# Antibody mutations at the surface of an ACB domain

The target is an ACB (acyl-CoA-binding) domain-containing protein from Ecdysozoa, possibly just one domain of it. Its site spans helices and loops, where lysines sit among aromatic and aliphatic side chains.

Target sequence: MAFEEAADKVKKLKTSPNNDELLELYALYKQGTVGDNNTAKPGMLDMKGKAKWSAWDGKKGTPQAKAKELYIAKVDELVGKYGLQ

Starting antibody Fv: VH: EVQLVESGGGLVQPGGSLRLSCAASGFIFSKFEMNWVRQAPGKGLEWVGEIASKAFSYTTHYAESVKGRFTISRDDSKNSLYLQMNSLKTEDTAVYYCARLLNELAEPTFREAGLDPWGQGTTVTVSS VL: DIVMTQTPLSLSVTPGQPASISCKSSQSLVDFDGNTFLNWVLQKPGQSPQRLIYEASNRASGVPDRFSGSGSGTDFTLKISRVEAEDVGVYYCMQDPLGITFGQGTKLEIK

A model of the two together, with the target as the first chain:
């Protein structure tokens, strides 16, 4: 509930978060929903995929429940920073 | 409502230049990758190129057929997307559409859910 | 570049009958995240293209449930369970990682 609610809020931010903020959200979401990254790294030319993969890989070892808590907290921070529509 | 409106099309001679604009409304423009797609008379859809959002440093990619001749830019403060077309060829004759790439962050996985919306298109005719 | 191949390129269907369109990609469209980057687009006569199906099987808002998408990897299918007059137009499959490519289009007409 709170985790899904936070994910919905991201779509309603008045201002687009920057690259680092988006990658942090992505990484915490993947760590929370899937767990550790056990996938092969994308090729050099896939810059978006590589950035996403690396951010997720950097959360390895974070328990899924903790990653969800951190995701909610990060979304609340961004709502405070950018506002909701 | 979410809307894209292209303008700037017209008749131009081979070797000439033309600049297309796409005005966006109804959504936070800066959050989305934007694309140009064209359709020659009686033909299918052909991707022209893309420009990423600010979050991905506005990087651009182009179809091989236009690389080096076309330049995509955007001005997030004006909710506007542009296509600068130089060294135009008769093969560039088409209706040009702008389209928003839906990066559905319902799961903030940056999942991409296709192009929506599309504008109404603007016609470019390259002829002697 | 990923090549997208549609079959058939033209389809003439009696109203009420089913239709099926195949799309094959030259490479897998499934990324490391498990996302499938296959979309279907419909261009009705005289109109701009519009999104029909995204991520292989999800209907866009307002698309009737007689439309369904399926497939994975490199082989995808769009089905219309009962074709109606409003379904006429050209159907394109498309992929969107690292440069968008479209299939050739399938023109759907009513007999």
């Amino acid at each position: 509930m709170a985790f899904e609610e936070a994910a919905d809020k991201v779509k309603k931010l008045k201002t687009s978060p920057n690259n680092d903020e988006l990658l942090e959200l992505y990484a915490l979401y993947k760590q929370g929903t899937v767990g550790d990254n056990n996938t092969a790294k994308p090729g050099m030319l896939d810059m978006k995929g590589k950035a996403k993969w690396s951010a997720w890989d950097g959360k390895k070892g974070t328990p899924q429940a903790k990653a969800k808590e951190l995701y909610i907290a990060k979304v609340d921070e961004l709502v405070g920073k950018y506002g909701l529509q | 409502e979410v809307q894209l409106v292209e303008s700037g099309g017209g008749l131009v001679q081979p070797g000439g230049s033309l600049r297309l604009s796409c005005a966006a409304s109804g959504f936070i423009f800066s959050k989305f990758e934007m694309n140009w797609v064209r359709q020659a008379p009686g033909k299918g859809l052909e991707w022209v190129g893309e420009i990423a959002s600010k979050a991905f440093s506005y990087t651009t990619h182009y179809a091989e057929s236009v690389k080096g001749r076309f330049t995509i830019s955007r001005d997030d403060s004006k909710n506007s997307l542009y296509l600068q077309m130089n060294s135009l060829k008769t093969e560039d004759t088409a209706v040009y559409y702008c389209a928003r790439l839906l990066n559905e962050l319902a799961e903030p996985t940056f999942r991409e859910a296709g192009l929506d919306p599309w504008g109404q298109g603007t016609t470019v005719t390259v002829s002697s | 570049d990923i090549v997208m191949t549609q079959t058939p390129l033209s389809l003439s269907v009696t109203p009420g009958q089913p239709a099926s369109i195949s799309c094959k990609s030259s490479q897998s469209l499934v990324d490391f995240d498990g996302n499938t980057f296959l979309n279907w687009v419909l261009q009705k006569p005289g109109q701009s293209p519009q999104r029909l199906i995204y991520e292989a099987s999800n209907r866009a808002s307002g698309v009737p449930d007689r439309f369904s998408g399926s497939g994975s990897g490199t082989d995808f299918t769009l089905k219309i369970s009962r074709v109606e007059a409003e379904d006429v137009g050209v159907y394109y499959c498309m992929q969107d990682p690292l440069g968008i490519t479209f299939g050739q289009g399938t023109k759907l007409e009513i007999k």

Numbering is sequential along each chain. Antibody residues are marked heavy or light, and all others belong to the target. Every structure and outcome here comes from computation, with no laboratory measurement behind it. Each mutant is compared with the parent sequence, meaning the best design so far.

## Heavy CDR2 and light CDR1

Heavy Ala52 makes no steady contact with the target. If we changed heavy alanine 52 to methionine, would binding suffer?

Result: No, predicted binding holds steady, and the parent sequence stays. Methionine reaches Lys48, but heavy Thr109 loses its packing against Tyr29 and its backbone hydrogen bond to Lys52. Gain and loss may cancel.

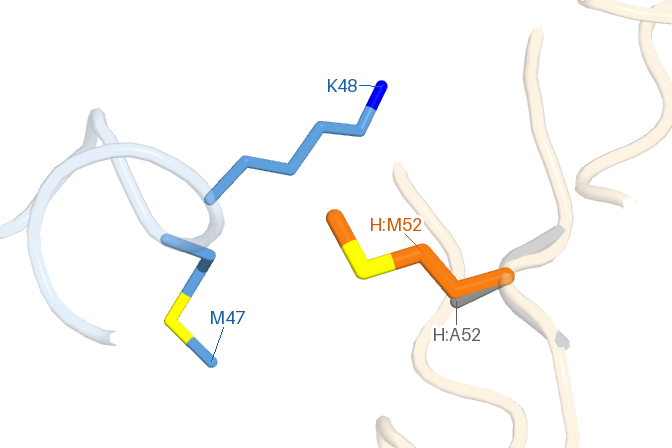
Heavy alanine 52 to methionine near Met47 and Lys48, with the old side chain overlaid in gray, the new one orange and target residues blue. Throughout, dashed lines are the polar contacts of just the one model drawn; a bond that most other predictions lack is treated as absent in the text.

Light Asp33 hydrogen-bonds to Tyr26, rests against Tyr26 and Lys30, and forms salt bridges with Lys30 and Lys52. What would you expect from light aspartate 33 to serine?

Result: Expect weaker binding, likely. The model finds no reliable pose, so the new contacts are unknown. A short, neutral serine presumably cannot replace a carboxylate between two lysines.

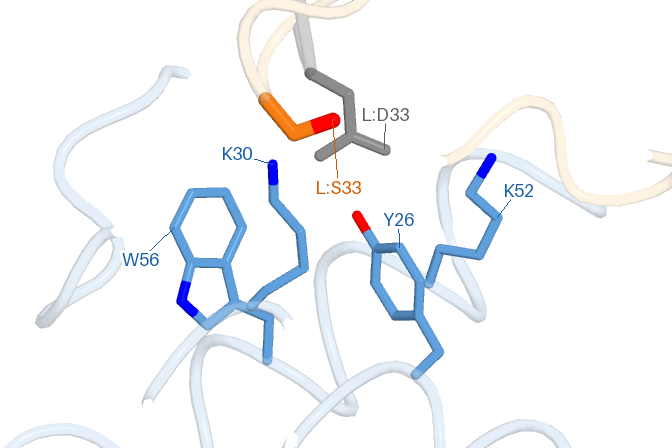
Light aspartate 33 to serine, with Tyr26, Lys30, Lys52 and Trp56.

Light Phe32 nestles among Pro42, Gly49, Lys52, Trp53 and Trp56, while light Asn35 grazes Lys52. How does a mutant with light phenylalanine 32 to tyrosine and light asparagine 35 to aspartate fare?

Result: It fares worse in the prediction, and its placement is uncertain. The added hydroxyl may suit the largely nonpolar pocket poorly, though the new charge could also be responsible.

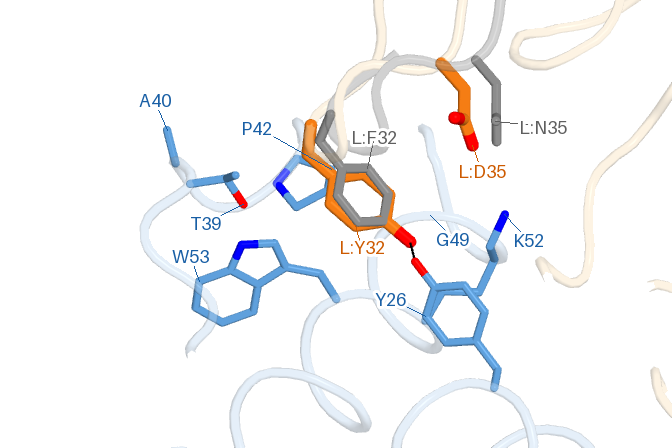
Light phenylalanine 32 to tyrosine and light asparagine 35 to aspartate, with Tyr26, Pro42, Gly49, Lys52 and Trp53.

## Around Asn19 and Tyr26

Heavy Lys31 hydrogen-bonds to the Lys11 backbone and touches Ser16; heavy Phe110 lies against Leu22, Leu23, Tyr26 and Lys52. Would a mutant with heavy lysine 31 to histidine and heavy phenylalanine 110 to leucine bind less well?

Result: No, it is predicted to bind better, and both mutations carry forward. In a shifted pose, histidine hydrogen-bonds to the Ser16 backbone and meets Pro17, Asn18 and Tyr82. Leucine keeps the phenylalanine's neighbours and adds a backbone hydrogen bond to Lys52, while heavy Ser53 and heavy Phe56 reach Asn19. Either mutation could drive the gain.

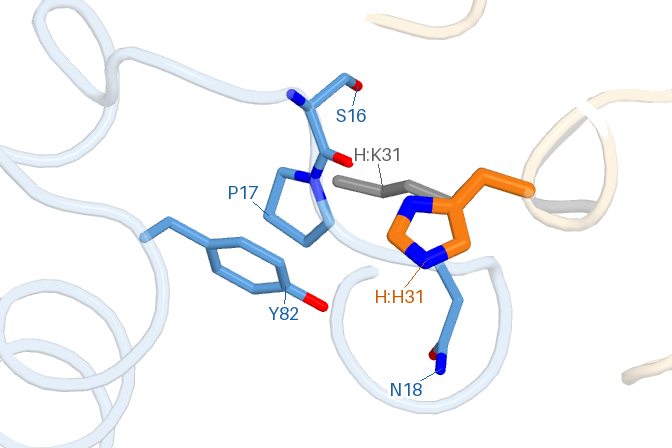
Heavy lysine 31 to histidine, the old binder overlaid on the new pose, with Ser16, Pro17, Asn18 and Tyr82.

Light Asp33 still engages Tyr26, Lys30 and Lys52. Suppose we change light aspartate 33 to valine. Does the antibody become a poorer binder?

Result: Yes, a far poorer one by prediction, with no dependable pose. Valine's side chain offers neither charge nor hydrogen bonds, probably leaving those polar partners unsatisfied.

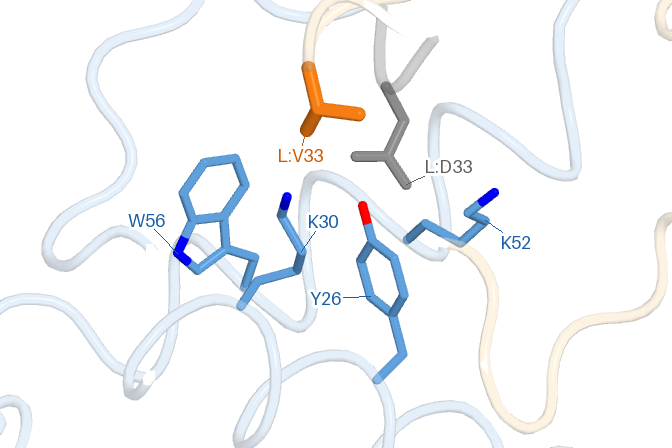
Light aspartate 33 to valine, with Tyr26, Lys30, Lys52 and Trp56.

Heavy Ala55 touches Asn19, and light Pro97 just brushes Asp46. True or false: with heavy alanine 55 to serine and light proline 97 to arginine, the antibody no longer binds as well.

Result: False; predicted binding is far better, and this becomes the parent sequence. Serine keeps Asn19 and hydrogen-bonds to Asp20, while arginine only skims Asp46. Heavy Glu104 gains a hydrogen bond to Asn19. The hydroxyl may help, as may freeing the light loop from proline, but this mutant cannot separate them.

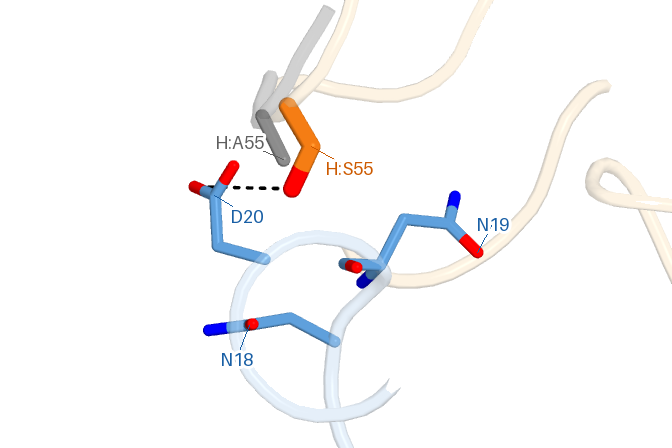
Heavy alanine 55 to serine, with Asn18, Asn19 and Asp20.

Light Asp33 pairs with Lys30 and Lys52, whereas light Phe37 has no lasting target contact. If we changed light aspartate 33 to lysine and light phenylalanine 37 to leucine, would binding suffer?

Result: Yes, modelled binding suffers greatly, and no pose is trustworthy. Repulsion from the target's lysines is a likely cause, although the leucine may contribute.

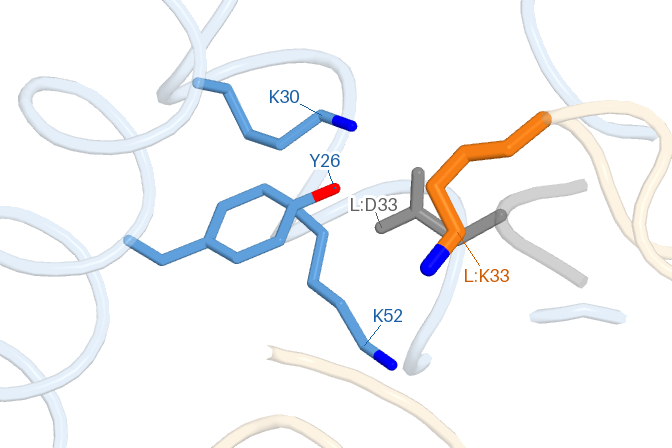
Light aspartate 33 to lysine, with Tyr26, Lys30 and Lys52.

Heavy His31 contacts Ser16, Pro17, Asn18 and Tyr82, and heavy Phe32 leans on Ser16. What would you expect from heavy histidine 31 to threonine with heavy phenylalanine 32 to asparagine?

Result: Expect much weaker binding, probably. Threonine keeps Asn18 and makes a backbone hydrogen bond to Asn19, but asparagine finds no steady partner. Removing both rings may strip away useful packing along this target loop.

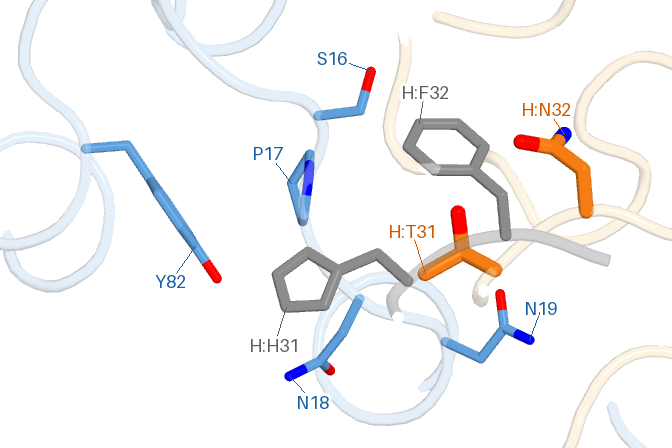
Heavy histidine 31 to threonine and heavy phenylalanine 32 to asparagine, with Ser16 through Asn19 and Tyr82.

## The light chain's rim and the Asp20 patch

Light Asn35 and light Arg97 make only glancing contact with Lys52 and Asp46, respectively. How does light asparagine 35 to tyrosine with light arginine 97 to glutamine fare?

Result: It fares about equally in the model and is not kept. Tyrosine hardly reaches Lys52, and glutamine has no steady contact, suggesting that the arginine's charge is dispensable.

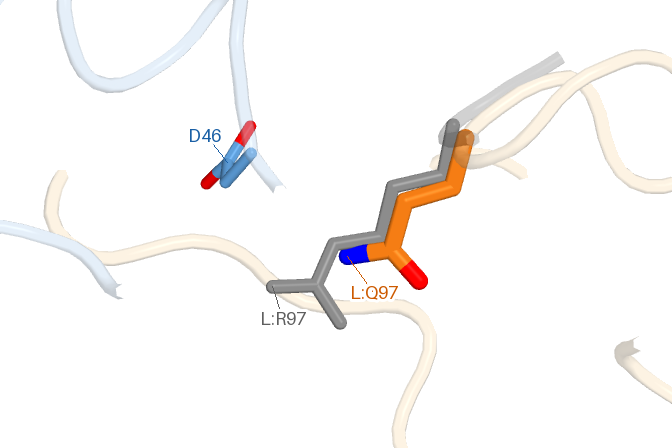
Light arginine 97 to glutamine, with Asp46.

Heavy Ser55 touches Asn19 and hydrogen-bonds to Asp20; heavy Glu107 lies against Tyr26 and forms a salt bridge with Lys52. Would a mutant with heavy serine 55 to alanine and heavy glutamate 107 to aspartate bind less well?

Result: No, about as well by prediction, so the parent sequence stands. The hydrogen bond and salt bridge disappear, but heavy Arg111 now hydrogen-bonds to the backbones of Val10, Lys11 and Leu13. Either these compensate or the lost bonds matter little.

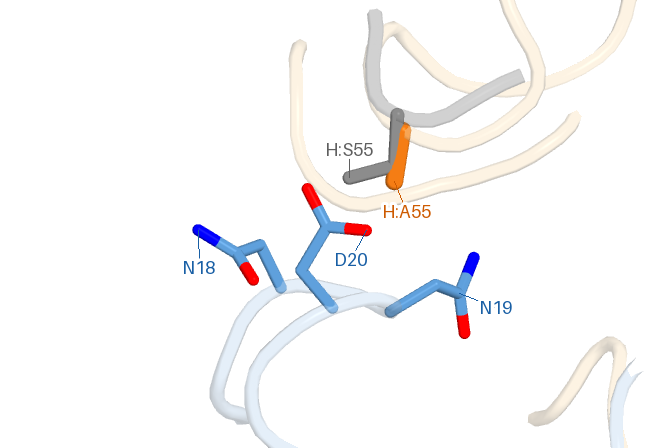
Heavy serine 55 to alanine, with Asn18, Asn19 and Asp20.

Suppose we change heavy serine 55 to aspartate, replacing the hydroxyl bonded to Asp20, and light phenylalanine 37 to histidine, where there is no steady contact. Is this a poorer binder?

Result: Yes, it is predicted to be poorer. Aspartate hydrogen-bonds to the Asn19 and Asp20 backbones but brings its negative charge close to that of Asp20, which may outweigh those bonds. Histidine gains no contact, though it could act indirectly.

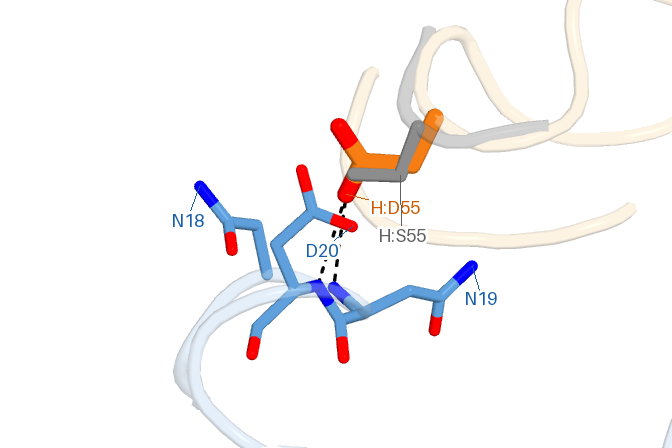
Heavy serine 55 to aspartate, with Asn18, Asn19 and Asp20.

Heavy Ser55 meets Asn19 and Asp20, and light Asn35 sits at the fringe of Lys52. True or false: with heavy serine 55 to isoleucine and light asparagine 35 to serine, the antibody no longer binds as well.

Result: True, computed binding is far weaker. Isoleucine keeps Asn19 without bonding to Asp20, and the light serine remains marginal. Heavy His31 loses Tyr82 and heavy Phe32 loses Ser16, so the branched bulk may displace neighbouring loops.

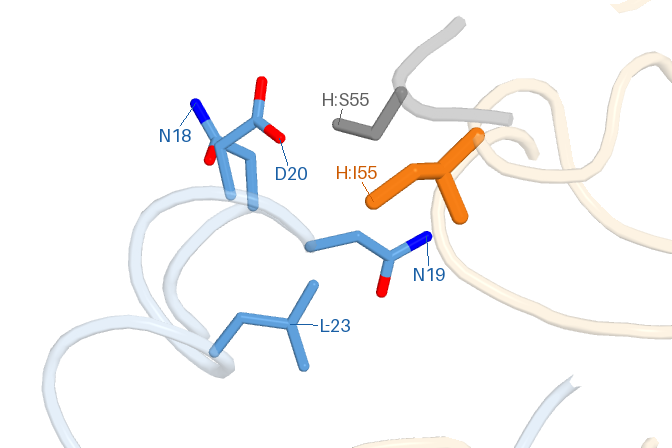
Heavy serine 55 to isoleucine, with Asn18, Asn19, Asp20 and Leu23.

Heavy His31 hydrogen-bonds to the Ser16 backbone, and heavy Ser55 to Asp20. If we changed heavy histidine 31 to tryptophan and heavy serine 55 to threonine, would binding suffer?

Result: Yes, predicted binding suffers badly. Tryptophan loses the Ser16 bond but covers Thr15, Pro17, Asn18 and Tyr82 and makes a backbone hydrogen bond to Asn19. Threonine preserves serine's contacts. Some nearby packing is lost, perhaps through crowding, but the contacts do not explain so large a drop.

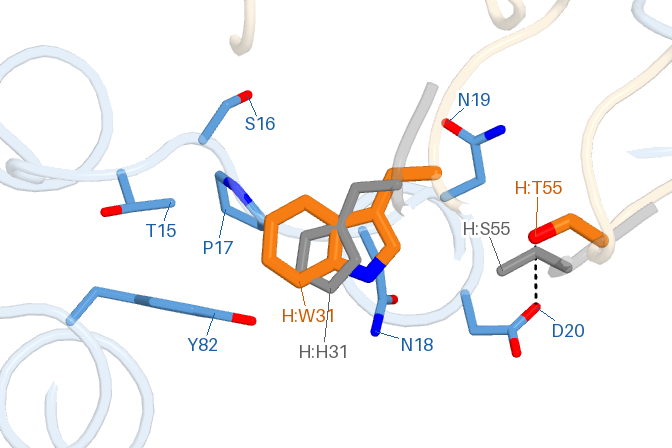
Heavy histidine 31 to tryptophan and heavy serine 55 to threonine, with Thr15 through Asp20 and Tyr82.

## Around Lys30, Lys48 and Lys52

Light Asp33 bridges Lys30 and Lys52, while light Arg97 scarcely meets Asp46. What would you expect from light aspartate 33 to asparagine with light arginine 97 to alanine?

Result: Expect far weaker binding, likely; the pose is unresolved. Asparagine keeps aspartate's shape without its charge, which points to the salt bridges, although the alanine may share the blame.

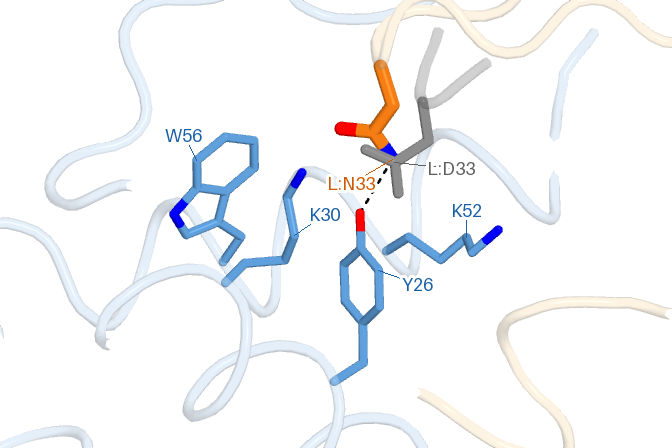
Light aspartate 33 to asparagine, with Tyr26, Lys30, Lys52 and Trp56.

Besides those lysines, light Asp33 contacts Tyr26; light Asp96 has no steady target partner. How does light aspartate 33 to glutamine with light aspartate 96 to glutamate fare?

Result: It fares far worse in the prediction. Glutamine still touches and hydrogen-bonds to Tyr26, but the salt bridges vanish and the pose shifts, taking heavy His31 off Ser16 and Pro17. Hydrogen bonding alone seems insufficient here, though the second mutation may also matter.

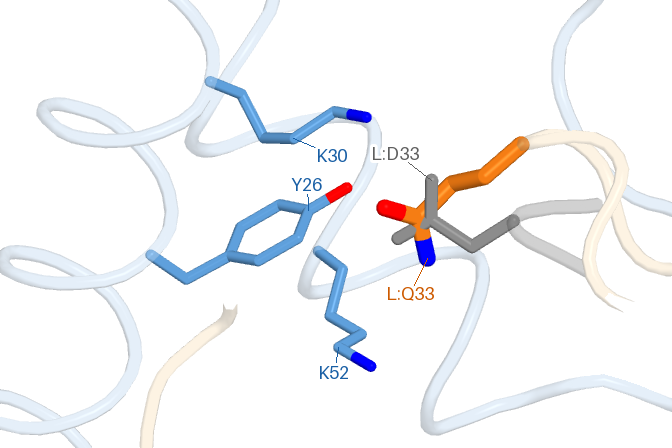
Light aspartate 33 to glutamine, with Tyr26, Lys30 and Lys52.

Heavy Ala52 still lacks a steady contact. Would heavy alanine 52 to methionine, made in the current parent sequence, give a mutant that binds less well?

Result: No, it is predicted to bind better, and the mutation is kept. Methionine lies against both Met47 and Lys48, and heavy Phe56 also gains Met47. This same mutation is neutral in the starting antibody, so the intervening changes may bring Met47 within reach of its flexible, nonpolar side chain.

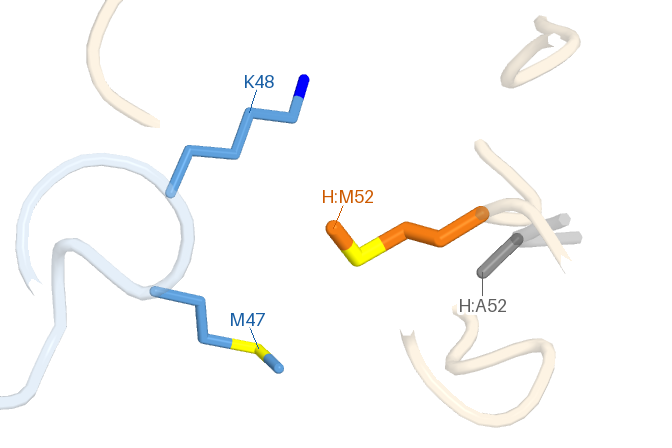
Heavy alanine 52 to methionine, with Met47 and Lys48.

## The whole interface

The best design carries heavy lysine 31 to histidine, heavy alanine 52 to methionine, heavy alanine 55 to serine, heavy phenylalanine 110 to leucine and light proline 97 to arginine. It has a confidently modelled interface and is predicted to bind far better than the starting antibody.

Final sequence: VH: EVQLVESGGGLVQPGGSLRLSCAASGFIFSHFEMNWVRQAPGKGLEWVGEIMSKSFSYTTHYAESVKGRFTISRDDSKNSLYLQMNSLKTEDTAVYYCARLLNELAEPTLREAGLDPWGQGTTVTVSS VL: DIVMTQTPLSLSVTPGQPASISCKSSQSLVDFDGNTFLNWVLQKPGQSPQRLIYEASNRASGVPDRFSGSGSGTDFTLKISRVEAEDVGVYYCMQDRLGITFGQGTKLEIK

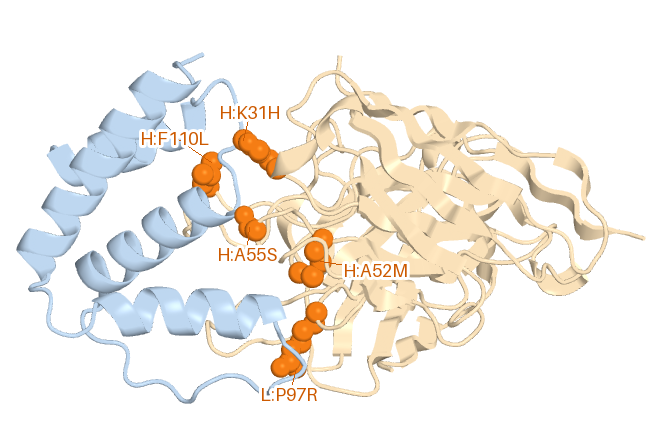
The final complex, with the target pale blue, the antibody pale orange and side chains that differ from the start as orange spheres.

What does this target want? Most clearly, the predictions favor aspartate at light 33, facing Tyr26 and the nearby lysines; every mutant with a neutral or positive residue there does worse. They also favor methionine at heavy 52 when it can reach both Met47 and Lys48.

With less certainty, since these changes come in pairs, they favor phenylalanine at light 32 against Trp53 and Trp56, histidine at heavy 31 and phenylalanine at heavy 32 along the Ser16 loop, leucine at heavy 110 beside Leu22, and a small, neutral residue at heavy 55. Light 97 accepts arginine or glutamine. The predictions argue against acid or branched bulk beside Asp20, and against trading the heavy CDR1 rings for smaller side chains or the histidine for tryptophan.